# Fitting a minibinder to the helical surface of SCaMC-2

The binder covered a largely helical surface of the calcium-binding mitochondrial carrier protein SCaMC-2 from scallops (Pectinidae), where nonpolar side chains lie among charged and polar ones. All structures and binding effects described here were computed, and none is an experimental finding.

Target sequence: MGDLMSKKSSGWEGDDRYLQTEFSVMAKDHGGVLSTGQLTKLLMALGFGGDEALTEMLLKGMHKEREDTITLDEYVEALKSHEDVMVKTSKLRVIFGNFDDANEGRVSKSKIKTRLRVMDFEVDDNMLKAIEETDADKDGYVTYEEFLTKHLKNKGFIPK

Starting binder, 88 residues: QEEEDEEEEEEEEKKFKKKLKKLFKEYMKEEKKEKEKKKDDDDDDDDESSDILFILMIILSVFVVFYYKNRGLSMSELIDRAKKLLKQ

Predicted starting complex, target first:
């Protein structure tokens, strides 16, 4: 019936793609790796309160010292191995995932607008502008990368 | 009797939607105030610092959970979760 087939057949591979996106957004300007301080910063940005004990536990599980760097694969494996960290950093994944029914890592702008209509929201020019500006490619979709980048930028976790 | 139950449920739903819309407006006002305080540093960054979509998706996610995914949570609990998410 299915076992590991769901991992191979899904277009987005579920949580792995979200995790990869999170790492990549933070590591983009640092050569594709994170320092231990940047890992802590990423975890804080994902809604985790900067618990040094939990960060230290992650580093131990990766067999990393404070001077080491963390790769994409190490980040993904570490979070998948530590359920409490996965849960504590899941807020943006859950928020975005509630709209990503096809599990493609993107949400149609029309779906967002439909949900606004069902809620009886009056859609003004500012809301439309915010939805449109997040879709940088103008393909009718907002990607998790675009959503996350805008949020991290607004919170000051990345500079641009 | 069934009509009374449906009317009461519809009234509670209307109140819930109103609370969510009010919460959205409250946080949009706070976002604008914080933006105006930073305006002295960099005027042209208004659009980049705005997080209207983030606030919208939190509010809509609470609504989606209520109607489509997890109806075990009360409206009061869902409002509290939205507030916690918005304060981050």
């Amino acid at each position: 019936m299915g076992d590991l087939m769901s991992k191979k057949s899904s277009g987005w591979e579920g949580d792995d793609r979200y995790l990869q996106t999170e790492f990549s957004v933070m590591a983009k300007d640092h050569g594709g790796v994170l320092s231990t301080g940047q890992l802590t910063k990423l975890l804080m940005a994902l809604g985790f309160g900067g618990d040094e004990a939990l960060t230290e536990m992650l580093l131990k599980g990766m067999h990393k010292e404070r001077e080491d760097t963390i790769t994409l694969d190490e980040y993904v494996e570490a979070l998948k191995s530590h359920e409490d960290v996965m849960v504590k950093t899941s807020k943006l994944r859950v928020i975005f995932g509630n709209f990503d029914d096809a599990n493609e890592g993107r949400v149609s702008k029309s779906k967002i607008k439909t949900r606004l209509r069902v809620m009886d929201f009056e859609v003004d020019d500012n809301m439309l502008k915010a939805i449109e500006e997040t879709d940088a490619d103008k393909d009718g979709y907002v990607t998790y990368e675009e959503f996350l980048t805008k949020h991290l930028k607004n919170k000051g976790f990345i500079p641009k | 009797q069934e009509e009374e139950d449906e009317e009461e449920e519809e009234e509670e739903e209307k109140k819930f939607k109103k609370k969510l819309k009010k919460l959205f407006k409250e946080y949009m006002k706070e976002e604008k105030k914080e933006k105006e305080k930073k305006k002295d540093d960099d005027d042209d960054d208004d659009d980049e610092s705005s997080d209207i979509l983030f606030i919208l998706m939190i509010i809509l996610s609470v609504f989606v959970v209520f109607y489509y995914k997890n109806r075990g949570l009360s409206m009061s609990e869902l409002i509290d979760r939205a507030k916690k998410l918005l304060k981050q």

Each candidate was built on and compared with the template, the best design up to that point. Mutations were always in the binder, and target residues are identified as such.

1. K21N/I52S was predicted to weaken binding greatly, and no reliable pose emerged. In the template, K21 in helix 1 hydrogen-bonded to the backbone of target D120, while I52 in helix 2 lay against target N126, M127 and A130. Smaller polar replacements probably sacrificed both reach and nonpolar contact.

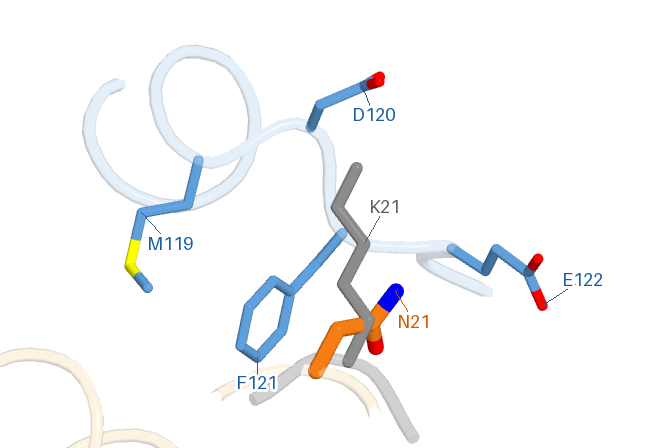
K21N beside target M119, D120 and F121, with the old side chain gray, the new one orange and target residues blue. Each close-up shows one of several predicted models, with close polar atoms joined by dashes; some don't hold up in repeat predictions, and the text doesn't count them.

2. F24I/L85I was predicted to destabilize the complex severely. F24 had rested on target F121 and M127, and L85, in helix 3, on target K91. Isoleucine kept both sites hydrophobic, so shape may have been at fault, but the modelled arrangement was too uncertain to tell.

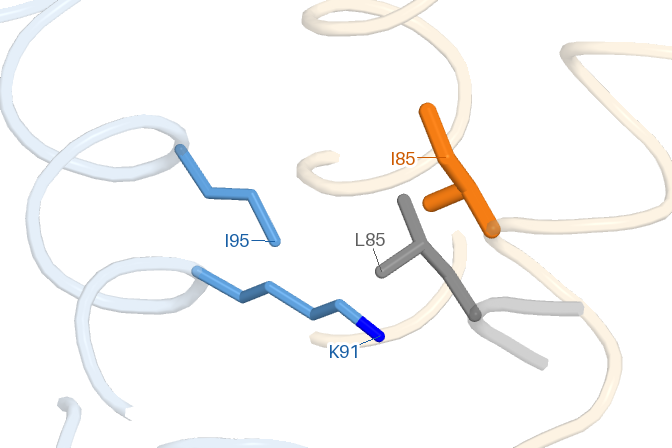
L85I with target K91 and I95.

3. For K17I/F54I, the prediction was much weaker binding, with no dependable placement of the binder. K17 had formed a salt bridge with target D120 and a hydrogen bond to the backbone of target V118, neither of which an isoleucine side chain can make. Position 54 also gave up the ring that had met target L92, F147 and H151.

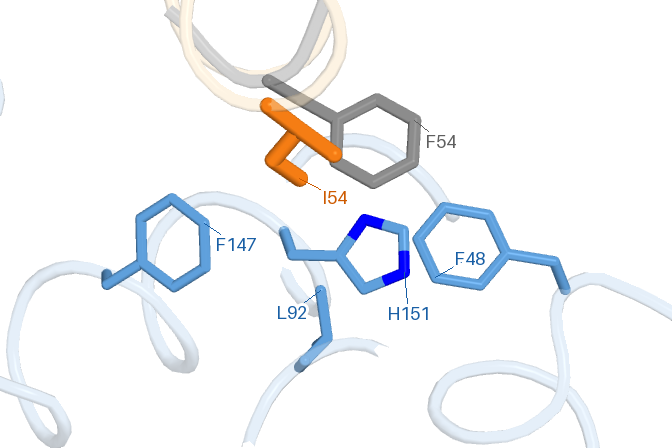
F54I among target L92, F147 and H151.

4. E31Q/D47A left predicted binding essentially unchanged, and the template was kept. Alanine removed a negative charge close to target E133, while position 31 only grazed the target before and after. Any relief of repulsion may have been offset by lost packing, including that of binder I59 on target F121.

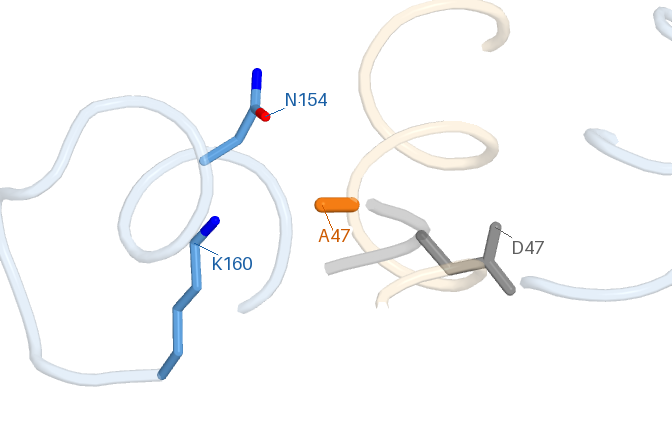
D47A near target N154 and K160, with the old binder overlaid on the new pose.

5. A large predicted destabilization followed K17G/M57I, which yielded no trustworthy pose. Glycine removed the salt bridge from position 17 and tends to loosen helices. M57 had reached target F96, F99 and F147, an aromatic cluster that plausibly suits flexible methionine better than branched isoleucine.

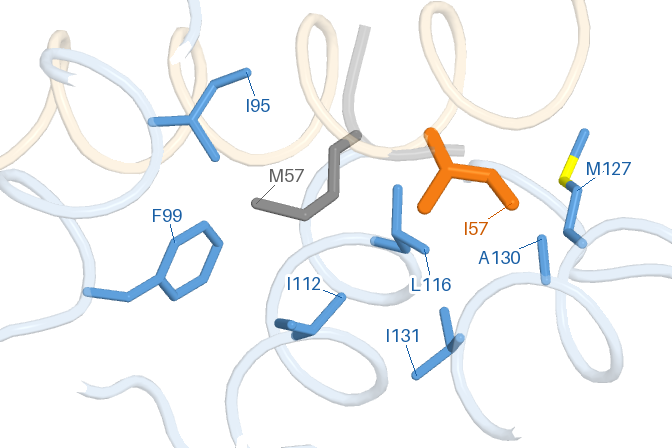
M57I with target I95, F99, I112 and L116.

6. S49V/D51Y was predicted to weaken binding sharply, leaving the binder's position unresolved. S49 had made little contact, whereas D51 had hydrogen-bonded to target H151 and N154. A bulky ring may have disrupted that polar site, although valine, a poor helix former, could also have contributed.

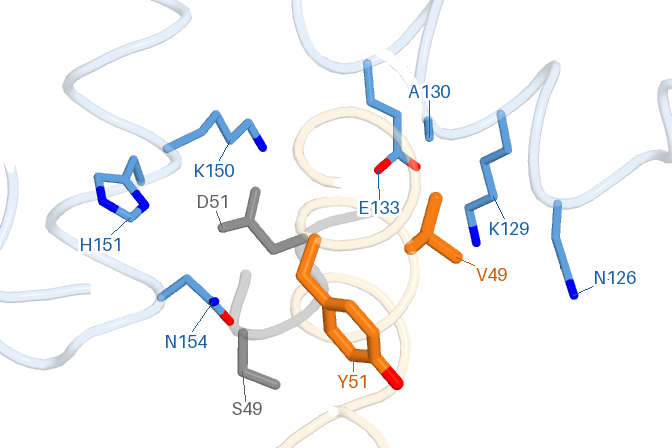
D51Y and S49V near target A130, E133, H151 and N154.

7. With F63L/V65A, the complex was predicted to be far less stable and could not be modelled with confidence. F63 had covered target V118 and M119, while V65 only brushed target N98. Losing the broad ring seems the likelier cause, but neither mutation was tested alone.

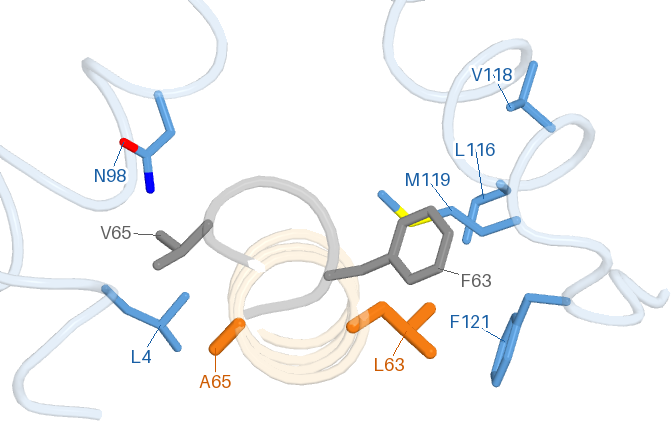
F63L and V65A with target N98, V118 and M119.

8. L53F/L73Y was predicted to strengthen binding and became the template. L53 had packed only against target T134, whereas F53 also reached target I112, A130, I131, V142 and F147. Loop position 73 made no lasting contact in either form, so fuller occupation of this hydrophobic pocket was the probable source of the gain.

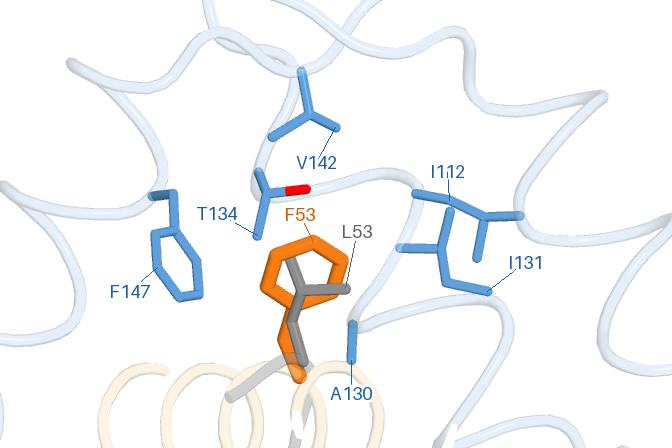
L53F among target I112, A130, I131, T134, V142 and F147.

9. F54P/I59Q was predicted to destabilize the complex, and the binder settled in a different pose. Proline, which distorts helices, kept none of F54's contacts with target L92, F147 and H151. Position 59 moved from target M119 to target F99, I112 and R115, where a new hydrogen bond to the I112 backbone apparently could not compensate.

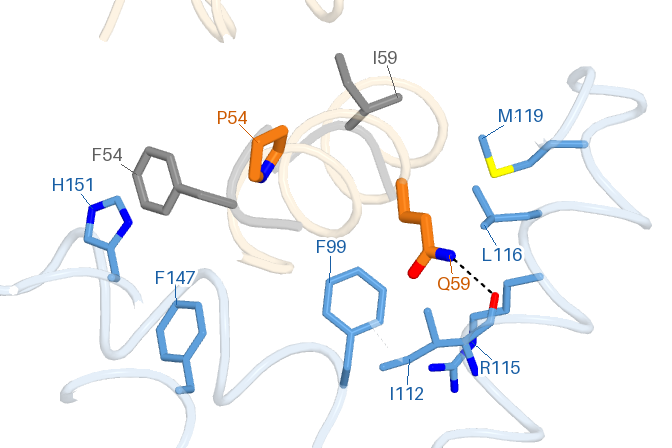
I59Q and F54P with target F99, I112, R115, F147 and H151.

10. D43Q/Y68E made no appreciable difference to predicted binding and was not carried forward. Loop position 43 remained out of steady contact. E68 replaced tyrosine's packing on target R115 with a salt bridge, while binder Y67 lost its contact with target V118, suggesting a roughly even trade.

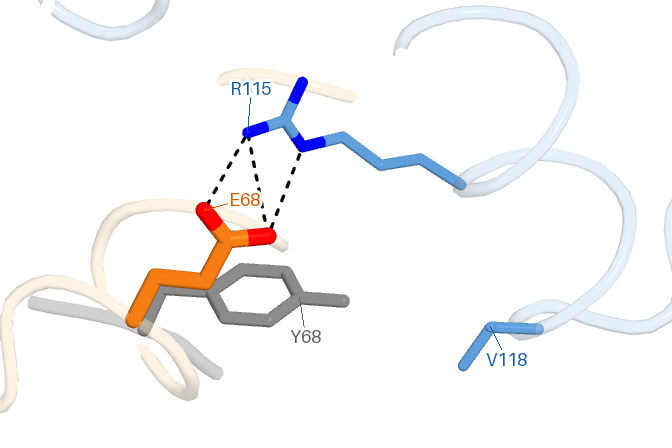
Y68E beside target R115 and V118.

11. Weaker binding was predicted for S61A/Q88N. A61 still touched target I95 but lacked the hydroxyl that had bonded to target N98. The shorter N88, at the binder's end, lost both packing on target K91 and a backbone hydrogen bond to target K155. Either loss could explain the decline.

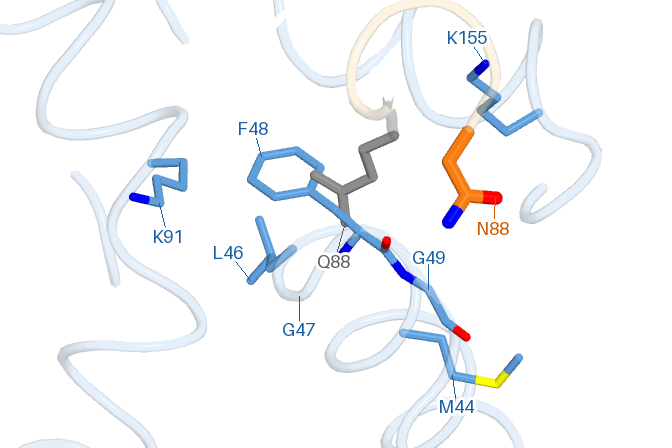
Q88N near target K91 and K155.

12. S50A/K84Y was predicted to stabilize the complex and replaced the template. A50 kept serine's contact with target K150 and added target N154. Y84 reached target F48, as did binder L85, whereas K84 had made no steady contact. Alanine's preference for helices and the added aromatic packing may both have helped.

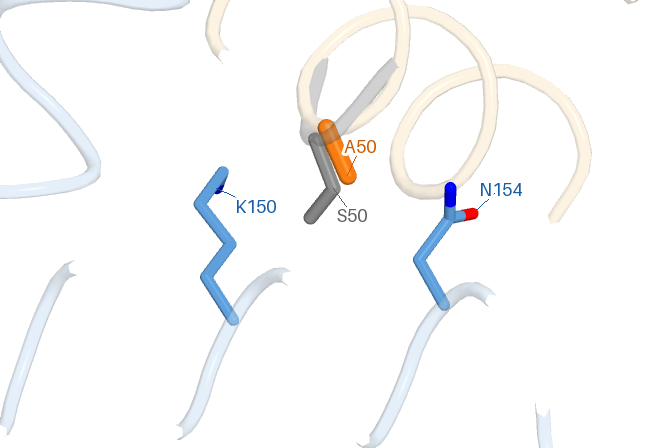
S50A with target K150 and N154.

13. Y68Q/L78F was predicted to weaken binding. Q68 scarcely reached target R115, on which tyrosine had packed, and binder Y67 and K69 lost contact with target V118 and N98, respectively. F78 found a new contact with target L4, seemingly too little to offset these losses.

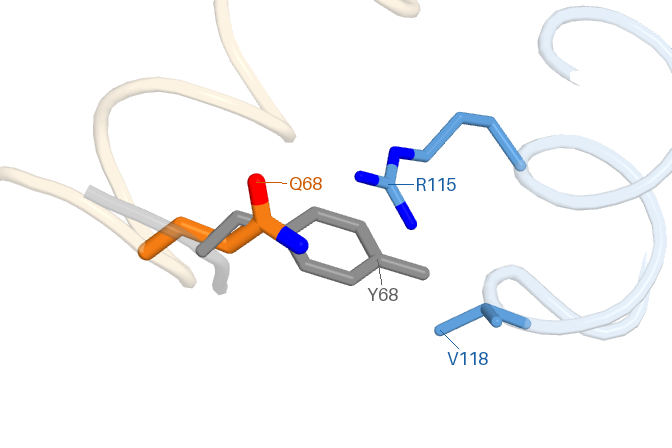
Y68Q next to target R115 and V118.

14. D51E/S61R was predicted to destabilize the complex greatly. E51 kept the hydrogen bond to target N154 and added one to target H151, while R61 still bonded to target N98 but no longer packed on target I95. Binder K21 also lost contacts with target M119 and D120. The longer side chains may have shifted the fit, but the contacts do not readily explain so large a decline.

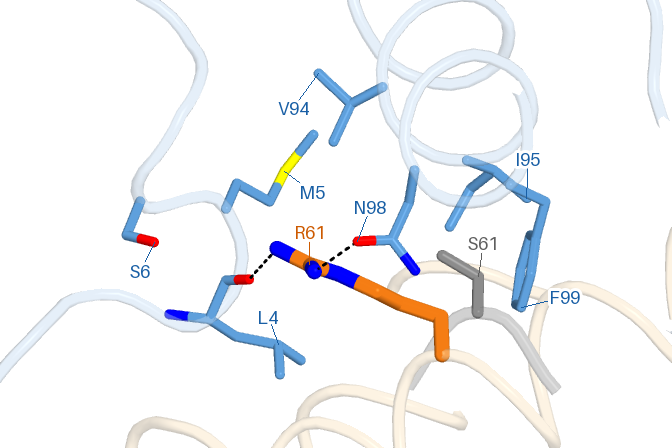
S61R with target I95, N98 and F99.

15. Binding was predicted to weaken markedly with E48G/Y73A. E48 had only skirted target N126, and Y73 had by now come to rest on target L4; neither replacement held a contact. The salt bridge from binder E31 to target K155 also disappeared. Glycine may have loosened helix 2, compounding the loss of the ring.

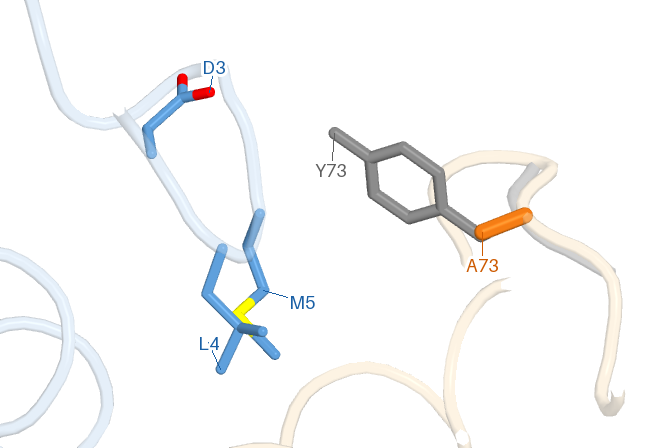
Y73A beside target D3, L4 and M5.

16. S49L/I58T was predicted to strengthen binding and was adopted as the template. L49 gave up serine's hydrogen bond to target E133 but packed on target K129 as well as A130. T58 preserved the contact with target I95, and binder F53 and M57 both gained contact with target I112. The helix may have seated better, though Y84 left target F48 and neither mutation can be credited alone.

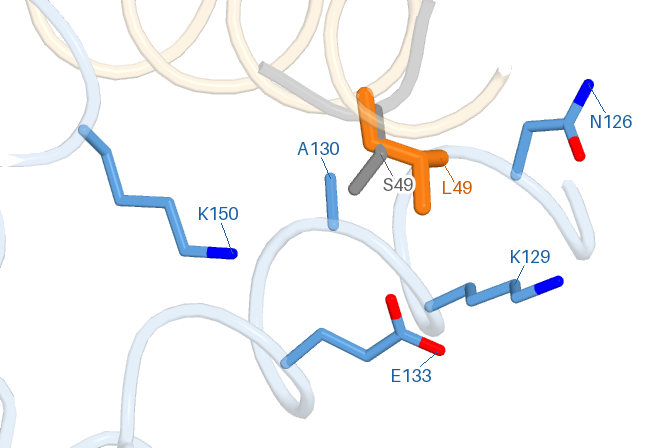
S49L with target K129, A130 and E133.

17. F54W/F63Y was predicted to destabilize the complex. W54 kept target F147 and H151 but traded target L92 and I95 for K155, and binder S61 lost its hydrogen bonds to target I95 and N98. Since Y63 retained its contacts with target V118 and M119, a poor fit of the larger tryptophan ring was the more plausible cause.

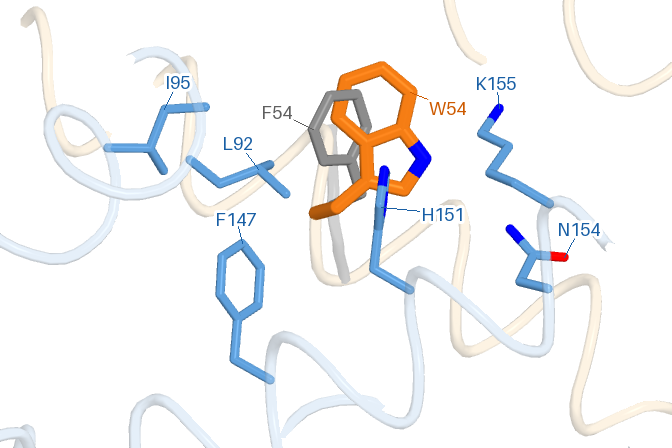
F54W among target L92, I95, F147, H151 and K155.

The best design was candidate 16, which combined L53F/L73Y, S50A/K84Y and S49L/I58T. It had a confidently modelled interface and was predicted to bind far more strongly than the starting binder.

Final binder: QEEEDEEEEEEEEKKFKKKLKKLFKEYMKEEKKEKEKKKDDDDDDDDELADIFFILMTILSVFVVFYYKNRGYSMSELIDRAKYLLKQ

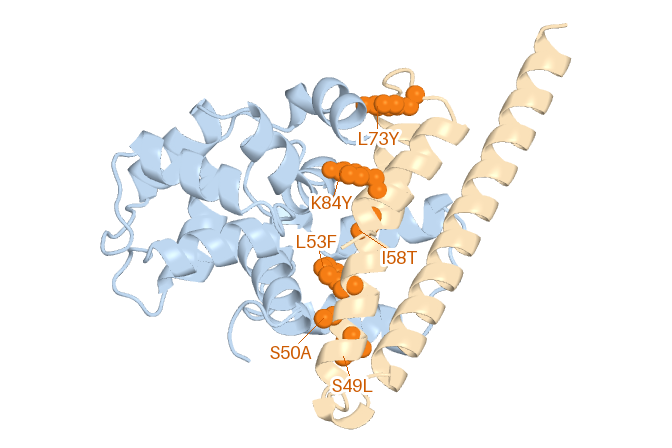
The whole final complex, with the target pale blue, the binder pale orange and side chains that differ from the start as orange spheres.

For this target, the predictions favored a hydrophobic face on binder helix 2, although paired mutations leave each individual preference an inference. F53 filled the pocket around target I131, V142 and F147, and M57 met target F96 and F99. Position 54 appeared to need phenylalanine, since candidates with isoleucine, proline or tryptophan all fared worse. L49, A50, I52, L56, L60 and F63 extended this face, supported by F24 from helix 1.

Around that core, the models favored lysines at binder positions 17 and 21, facing target V118 to D120, and short hydrogen-bonding side chains at 51 and 61, facing target N154 and N98. Tyrosine or glutamate could engage target R115 from position 68, and tyrosines at 73 and 84 accompanied predicted gains. The predictions argued against glycine or proline in the binding helices, smaller residues in place of interface rings, and bulkier side chains at 51 and 61.